The target is a PUA RNA-binding domain-containing protein from Sordariomyceta.

Target sequence: MGDDKTQEWMNKLAGKTLGDEPSSETSFCKRDLPQQTRVIEPGMMVTKDFNPDRLNVHVKEDGTVSHVSHG

Starting binder sequence: DNEKEEEKEAREFSNTLSSVLNKKYGISKKQKKLVFEFMKDFVRSVKSKKHRKSAFKDFLKSEKLIEKMWKKLKNGEKPKLSEFFVVNQ

Computed backbone of the complex, before any changes:
């Protein structure tokens, strides 16, 4: 199943850090994320639920976005 | 010191969750004790205060997880972390 919305967000976020400053080539402003977003760090415990409208933003230890999903 | 801080945080989470459950379903003193034990396990399992707050917020927002917790408590079962959370790799 293709998920064009997930791919769009992956294109916007991949390889960037999340921060409070305006978005740039190297960072993305957290305020511009969808209202239903959770940021997931390595080893983080997250709820065992599925929410198709929620964007999951996975970050690496160095703070850069590795991938995203909806659920 | 760290253990006392963890128990205080677990109590705060437990009070919040028990309040939500009590408002929706009504829960007994025995069931509130089970919620407290669950939140102690939660705090002990998640080292980051930031991660605790994030996971707990998502838990409270999930109507399905709240109902699942109620069903465990109604049946006299001890809720376990693995029924409600997963460690993301």

All structures and changes in binding described here come from computation, not experiment.

Round 1 makes four swaps in the binder: A to H at position 55, E to Q at 83, F to I at 85 and V to T at 87. In the starting design, our first reference, F85 lies against target M45, V46 and T47, and V87 against G43, while A55 and E83 only graze the target. Predicted binding places the variant far below the reference. No reliable bound arrangement emerges, and no single swap can be blamed.

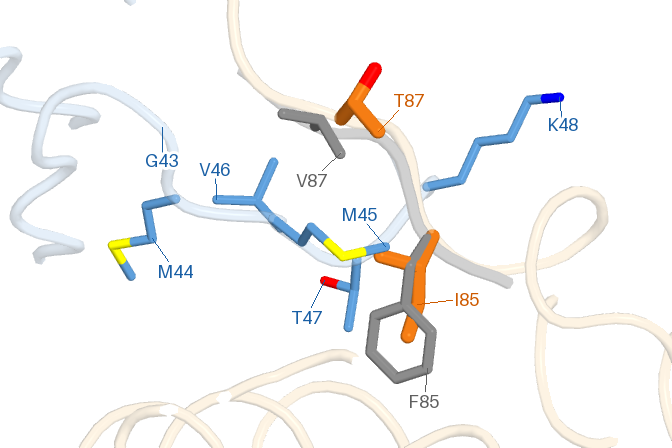
F to I at 85 and V to T at 87 are shown beside target G43 through K48, with old side chains gray, new ones orange and target residues blue. These views use one predicted model apiece and draw its polar contacts as dashes; the description keeps to bonds found in a majority of the models.

Round 2 swaps F to I at position 42, in the binder's second helix, where the ring rests on target M45. The variant should bind more tightly than the reference, according to the prediction, and takes its place. I42 still meets M45, and binder S62 gains a hydrogen bond to target D49. A smaller hydrophobic side chain may let the binder settle more comfortably around the methionine.

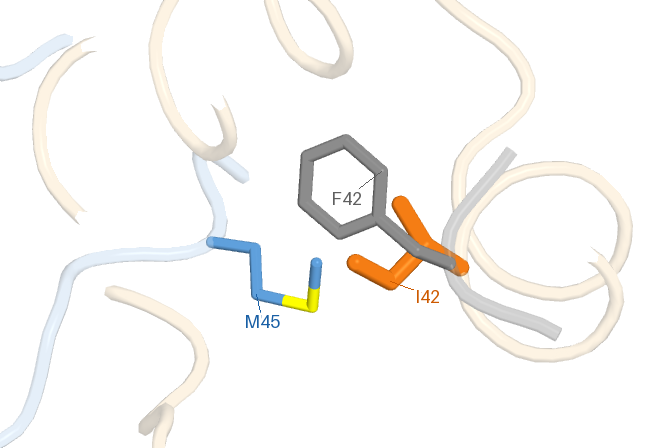
F to I at 42 is shown with target M45.

Round 3 swaps D to E at position 58, L to A at 65, F to L at 84 and V to P at 86. D58 brushes target R38 and T47, L65 covers T47 and D49, and the backbones of F84 and V86 hydrogen-bond to those of target K48 and V46. For this variant, computed affinity declines steeply, and its placement is uncertain. Proline lacks the amide hydrogen used in strand pairing, and alanine offers little hydrophobic surface, so either could contribute.

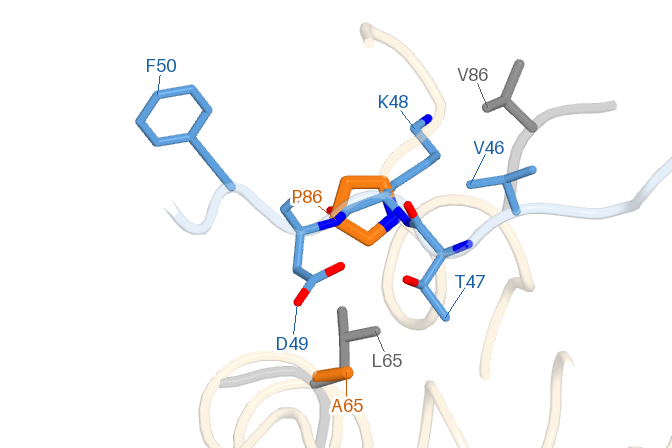
V to P at 86 and L to A at 65 are overlaid on the reference pose, near target V46 through F50.

Round 4 swaps F to E at position 85, the binder strand residue spanning target M45, V46 and T47. With this swap, predicted binding weakens greatly. The variant has no dependable docked position, probably because a large nonpolar contact has been traded for a charge that is costly to bury.

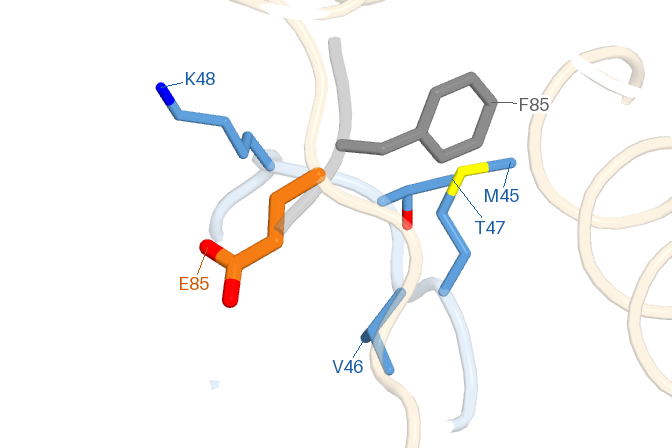
F to E at 85 is overlaid on the reference pose, near target M45 through K48.

Round 5 swaps K to M at position 50, in the third helix, and L to F at 65, in the fourth. K50 forms a salt bridge with target E41, and L65 sits against target T47 and D49. As far as modelled binding goes, the pair is strongly detrimental. No trustworthy complex is available to inspect, but methionine cannot keep the charge pair, and a rigid ring may fit poorly where leucine sat.

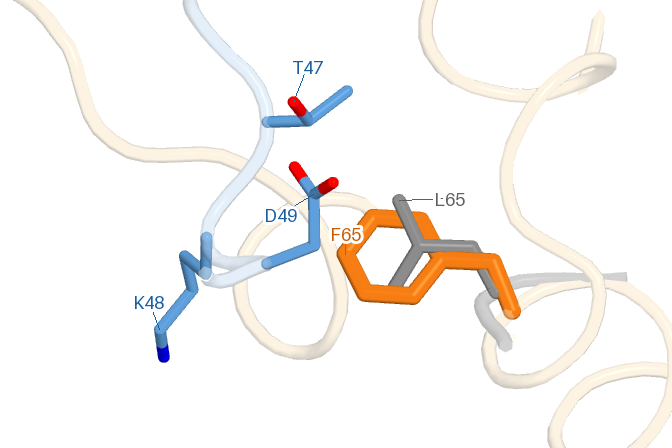
L to F at 65 is shown with target T47, K48 and D49.

Round 6 swaps H to R at position 51, D to E at 58, V to E at 86 and V to F at 87. H51 hydrogen-bonds to target E41 and touches M44, D58 skims R38 and T47, V86 pairs with target V46 and leans on K48, and V87 meets G43. The prediction places the variant about level with the reference, which stays.

R51 now makes a salt bridge to target E41 while binder K50 loses its own, so one may compensate for the other. E86 keeps the backbone pairing. E58 forms a salt bridge with target R54, and binder F87 and L81 reach M45, yet these additions bring no clear net gain.

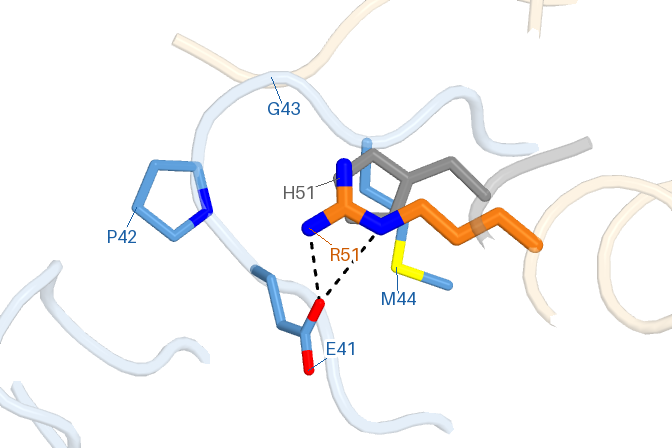
H to R at 51 is shown with target E41 through M44.

Round 7 swaps F to P at position 85, again replacing the ring that covers target M45, V46 and T47. This variant is expected to bind far less tightly than the reference, and it finds no convincing placement. Proline removes the broad side chain and constrains the backbone. Since glutamate also fares badly here, loss of the ring's packing is a likely shared cause.

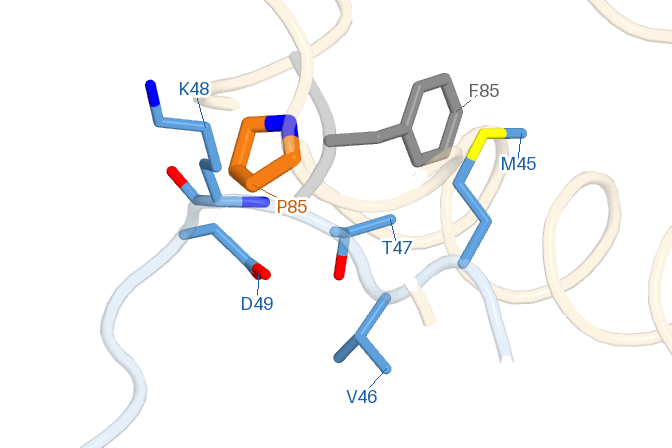
F to P at 85 is overlaid on the reference pose, near target M45 through D49.

Round 8 swaps K to L at position 50, S to A at 54, F to W at 59 and V to L at 87. K50 pairs with target E41 and V87 touches G43, while S54 and F59 make only glancing contact with target M44 and T47, respectively. For this variant, predicted affinity drops sharply. L50 has no lasting target contact, whereas the other three behave much like their predecessors. The missing salt bridge is therefore the leading suspect, though it is not tested alone.

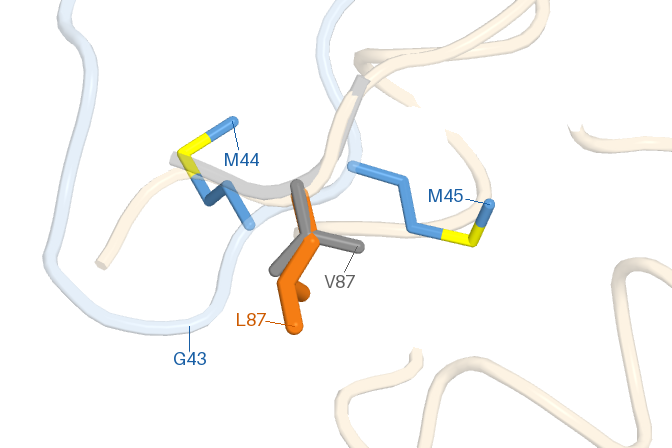
V to L at 87 is shown with target G43, M44 and M45.

Round 9 swaps L to K at position 65 and V to D at 87. The leucine contacts target T47 and D49, and the valine target G43. With these swaps, computed binding weakens severely, leaving the bound geometry unresolved. Lysine might seem a natural partner for D49, but both binder positions may depend more on nonpolar packing than on charge.

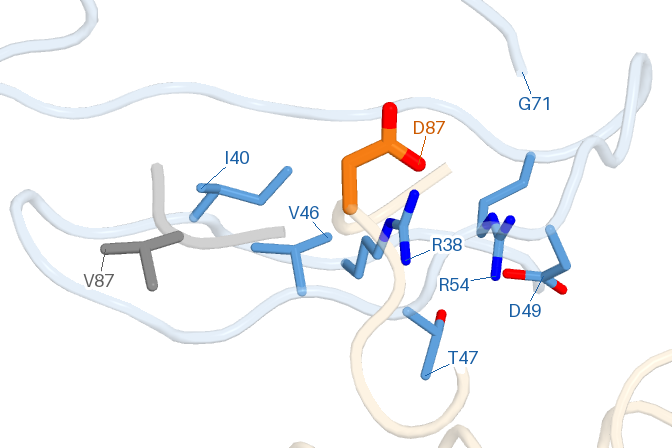
V to D at 87 is overlaid on the reference pose, with target residues including R38, I40, V46 and T47.

Round 10 swaps H to R at position 51, L to F at 65, F to W at 84 and N to M at 88. H51 engages target E41 and M44, L65 meets T47 and D49, and F84 bonds to the K48 backbone. N88 rests on target I40 and hydrogen-bonds to the backbone at E41, G43 and M44. For predicted binding, the combination is very harmful, and no credible complex results. R51 appeared in a neutral variant earlier, which tentatively points toward the other three swaps.

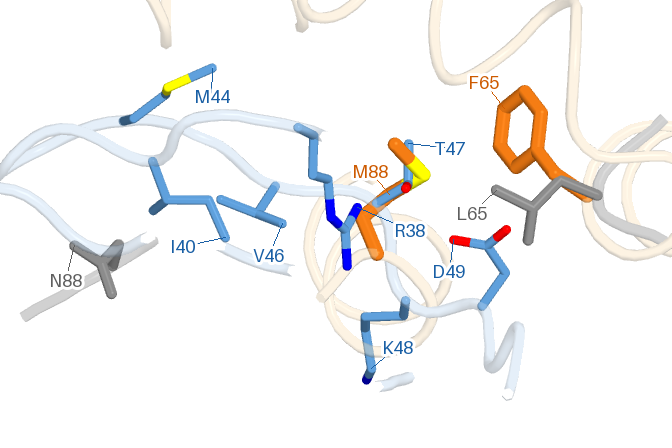
N to M at 88 and L to F at 65 are overlaid on the reference pose, with target residues including I40, M44, T47 and D49.

Round 11 swaps K to Y at position 50 and S to R at 62. K50 supplies the salt bridge to target E41, and S62, in a loop, hydrogen-bonds to target D49. Modelled binding puts the variant far below the reference, without a well-defined position on the target. Tyrosine gives up the positive charge, and arginine may be too long for a contact that serine makes at close range.

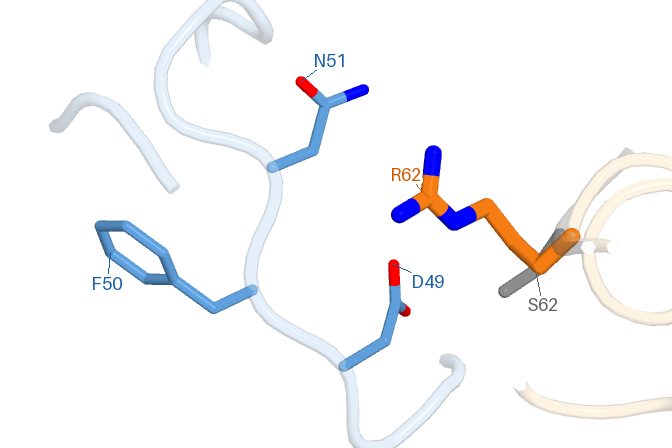
S to R at 62 is shown with target D49, F50 and N51.

Round 12 swaps V to I at position 46, a binder loop residue that touches target M45. The variant is predicted to bind less tightly than the reference. I46 still reaches M45, but binder I42 no longer does. The extra methyl group may crowd a neighbour away from the methionine they share.

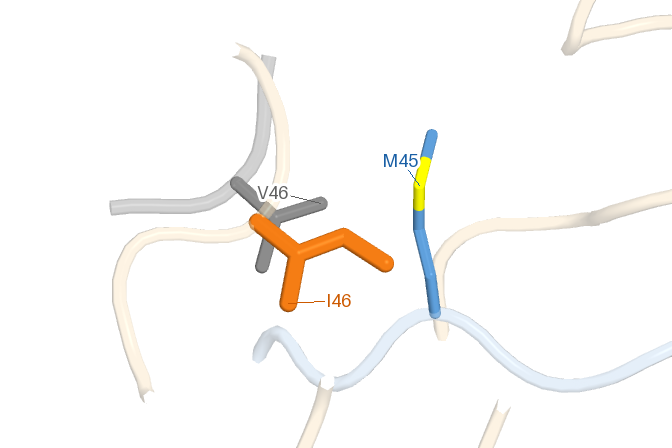
V to I at binder position 46 is shown with target M45.

Round 13 swaps K to R at position 50 and V to I at 87, the partners of target E41 and G43, respectively. For this variant, computed affinity improves, and both swaps join I42 in the new reference. R50 preserves the salt bridge, while I87 keeps G43 and also reaches target M45. The added hydrophobic contact is a plausible reason, although arginine may contribute too.

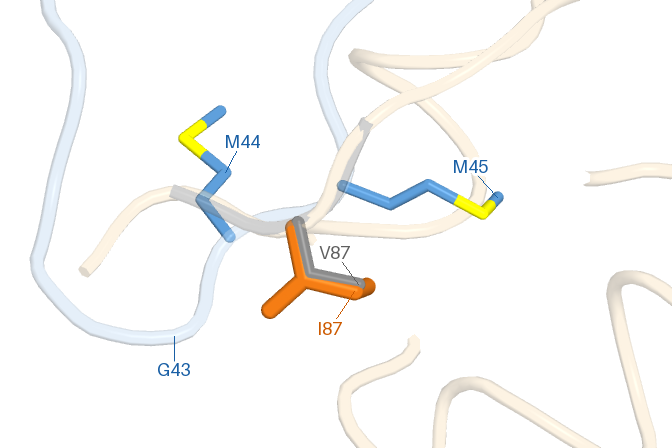
V to I at 87 is shown with target G43, M44 and M45.

Round 14 swaps V to I at position 46 and N to T at 88. Binder V46 touches target M45, and N88 lies on I40 while bonding to the nearby target backbone. With both swaps, predicted binding weakens. T88 retains those backbone partners and adds contact with target V46, but binder I42 again loses M45. The resemblance to round 12 suggests that I46 is responsible, leaving the effect of threonine unsettled.

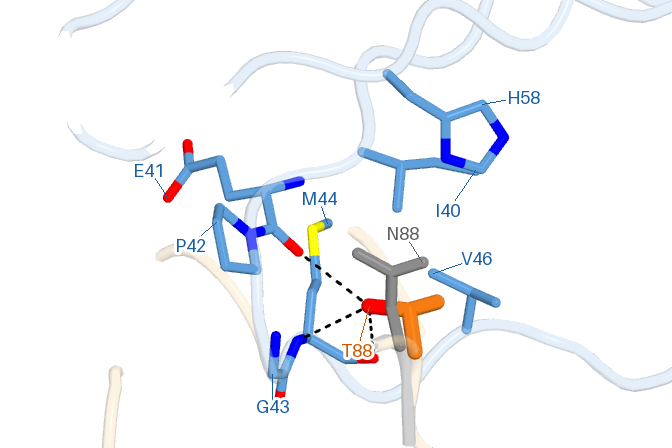
N to T at 88 is shown with target I40 through M44, V46 and H58.

Round 15 swaps E to S at position 3, I to V at 42, H to Y at 51 and S to I at 54. E3, in the first helix, has no regular target contact. I42 meets target M45, H51 bonds to E41 and touches M44, and S54 grazes M44. As far as computed binding goes, the set is beneficial, and all four swaps pass into the reference.

Y51 keeps the E41 hydrogen bond, adds one to the target P42 backbone, and lies across E41, G43 and M44. V42 stays on M45, while S3 and I54 add no contacts. Binder S45 gains target M45 and binder K64 bonds to the target F50 backbone, although D58 loses its packing against target T47 and F85 against target V46. Tyrosine, offering both a broad ring and a hydroxyl, is an attractive explanation, but its share cannot be separated from the rest.

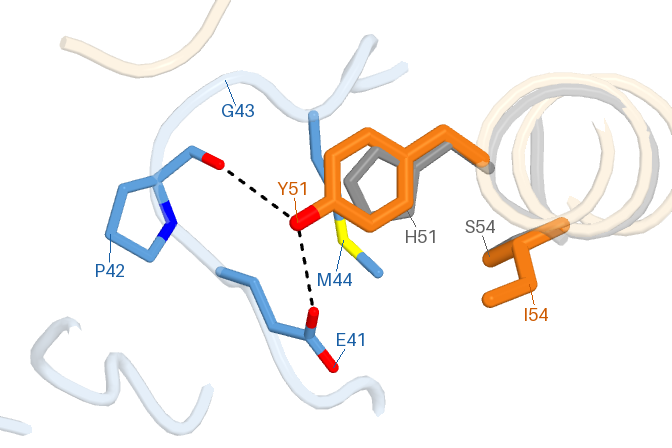
H to Y at 51 and S to I at 54 are shown with target E41 through M44.

Round 16 swaps R to F at position 50, I to V at 54, F to L at 59 and F to L at 84. R50 pairs with target E41, I54 and F59 lightly touch M44 and T47, and F84 bonds to the K48 backbone. Predicted binding places the variant below the reference. Binder F50 makes no stable target contact, and the S45 and K64 contacts disappear. L84 keeps the backbone bond, V54 settles against M44, and D58 and F85 recover their lost packing. These gains apparently do not offset the losses, including the salt bridge.

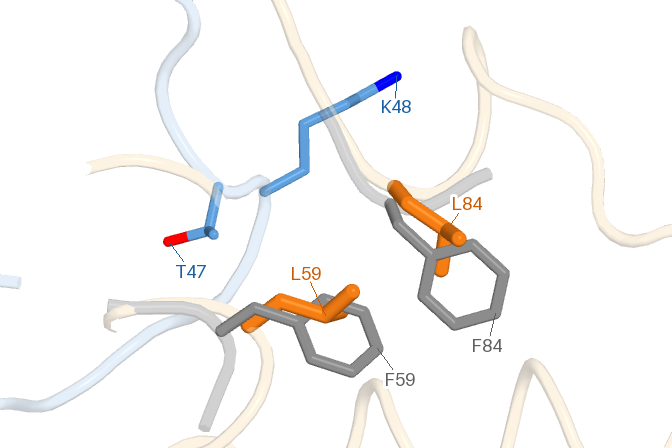
F to L at 84 and F to L at 59 are shown with target T47 and K48.

The best design overall comes from round 15. It carries S3, V42, R50, Y51, I54 and I87, and is predicted to bind far better than the start, with a confidently modelled interface.

Final binder sequence: DNSKEEEKEAREFSNTLSSVLNKKYGISKKQKKLVFEFMKDVVRSVKSKRYRKIAFKDFLKSEKLIEKMWKKLKNGEKPKLSEFFVINQ

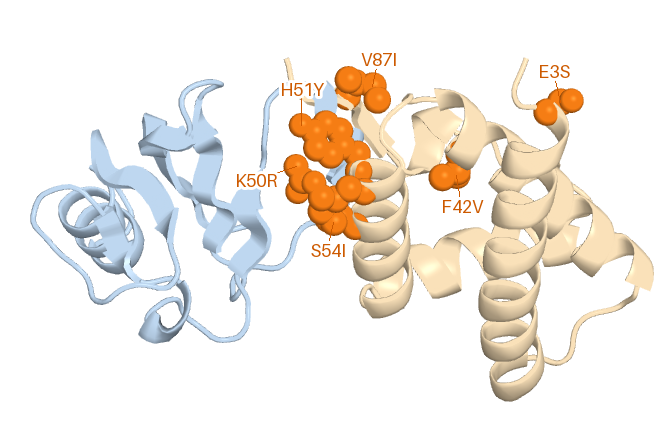
The whole final complex is shown with the target pale blue, the binder pale orange and side chains that differ from the start as orange spheres.

The predictions favor a binder whose residues 84, 86 and 88 pair backbone to backbone with the target stretch from G43 to K48. Around target M45 they favor a fitted hydrophobic cluster: phenylalanine at binder position 85, isoleucine or valine at 42, valine at 46 and probably isoleucine at 87. Target E41 appears to want a positive partner, supplied by arginine at binder position 50, with tyrosine at 51 adding hydrogen bonds and packing. Near target T47 and D49, the favored designs keep a small hydrogen-bonding serine at 62 and a nonpolar leucine at 65.

The clearest swaps to avoid, each tested alone, are glutamate or proline at binder position 85 and isoleucine at 46. Uncharged residues at 50, arginine at 62, replacements for L65, proline at 86 and aspartate at 87 also accompany weaker predicted binding, though they are only ever tried alongside other swaps.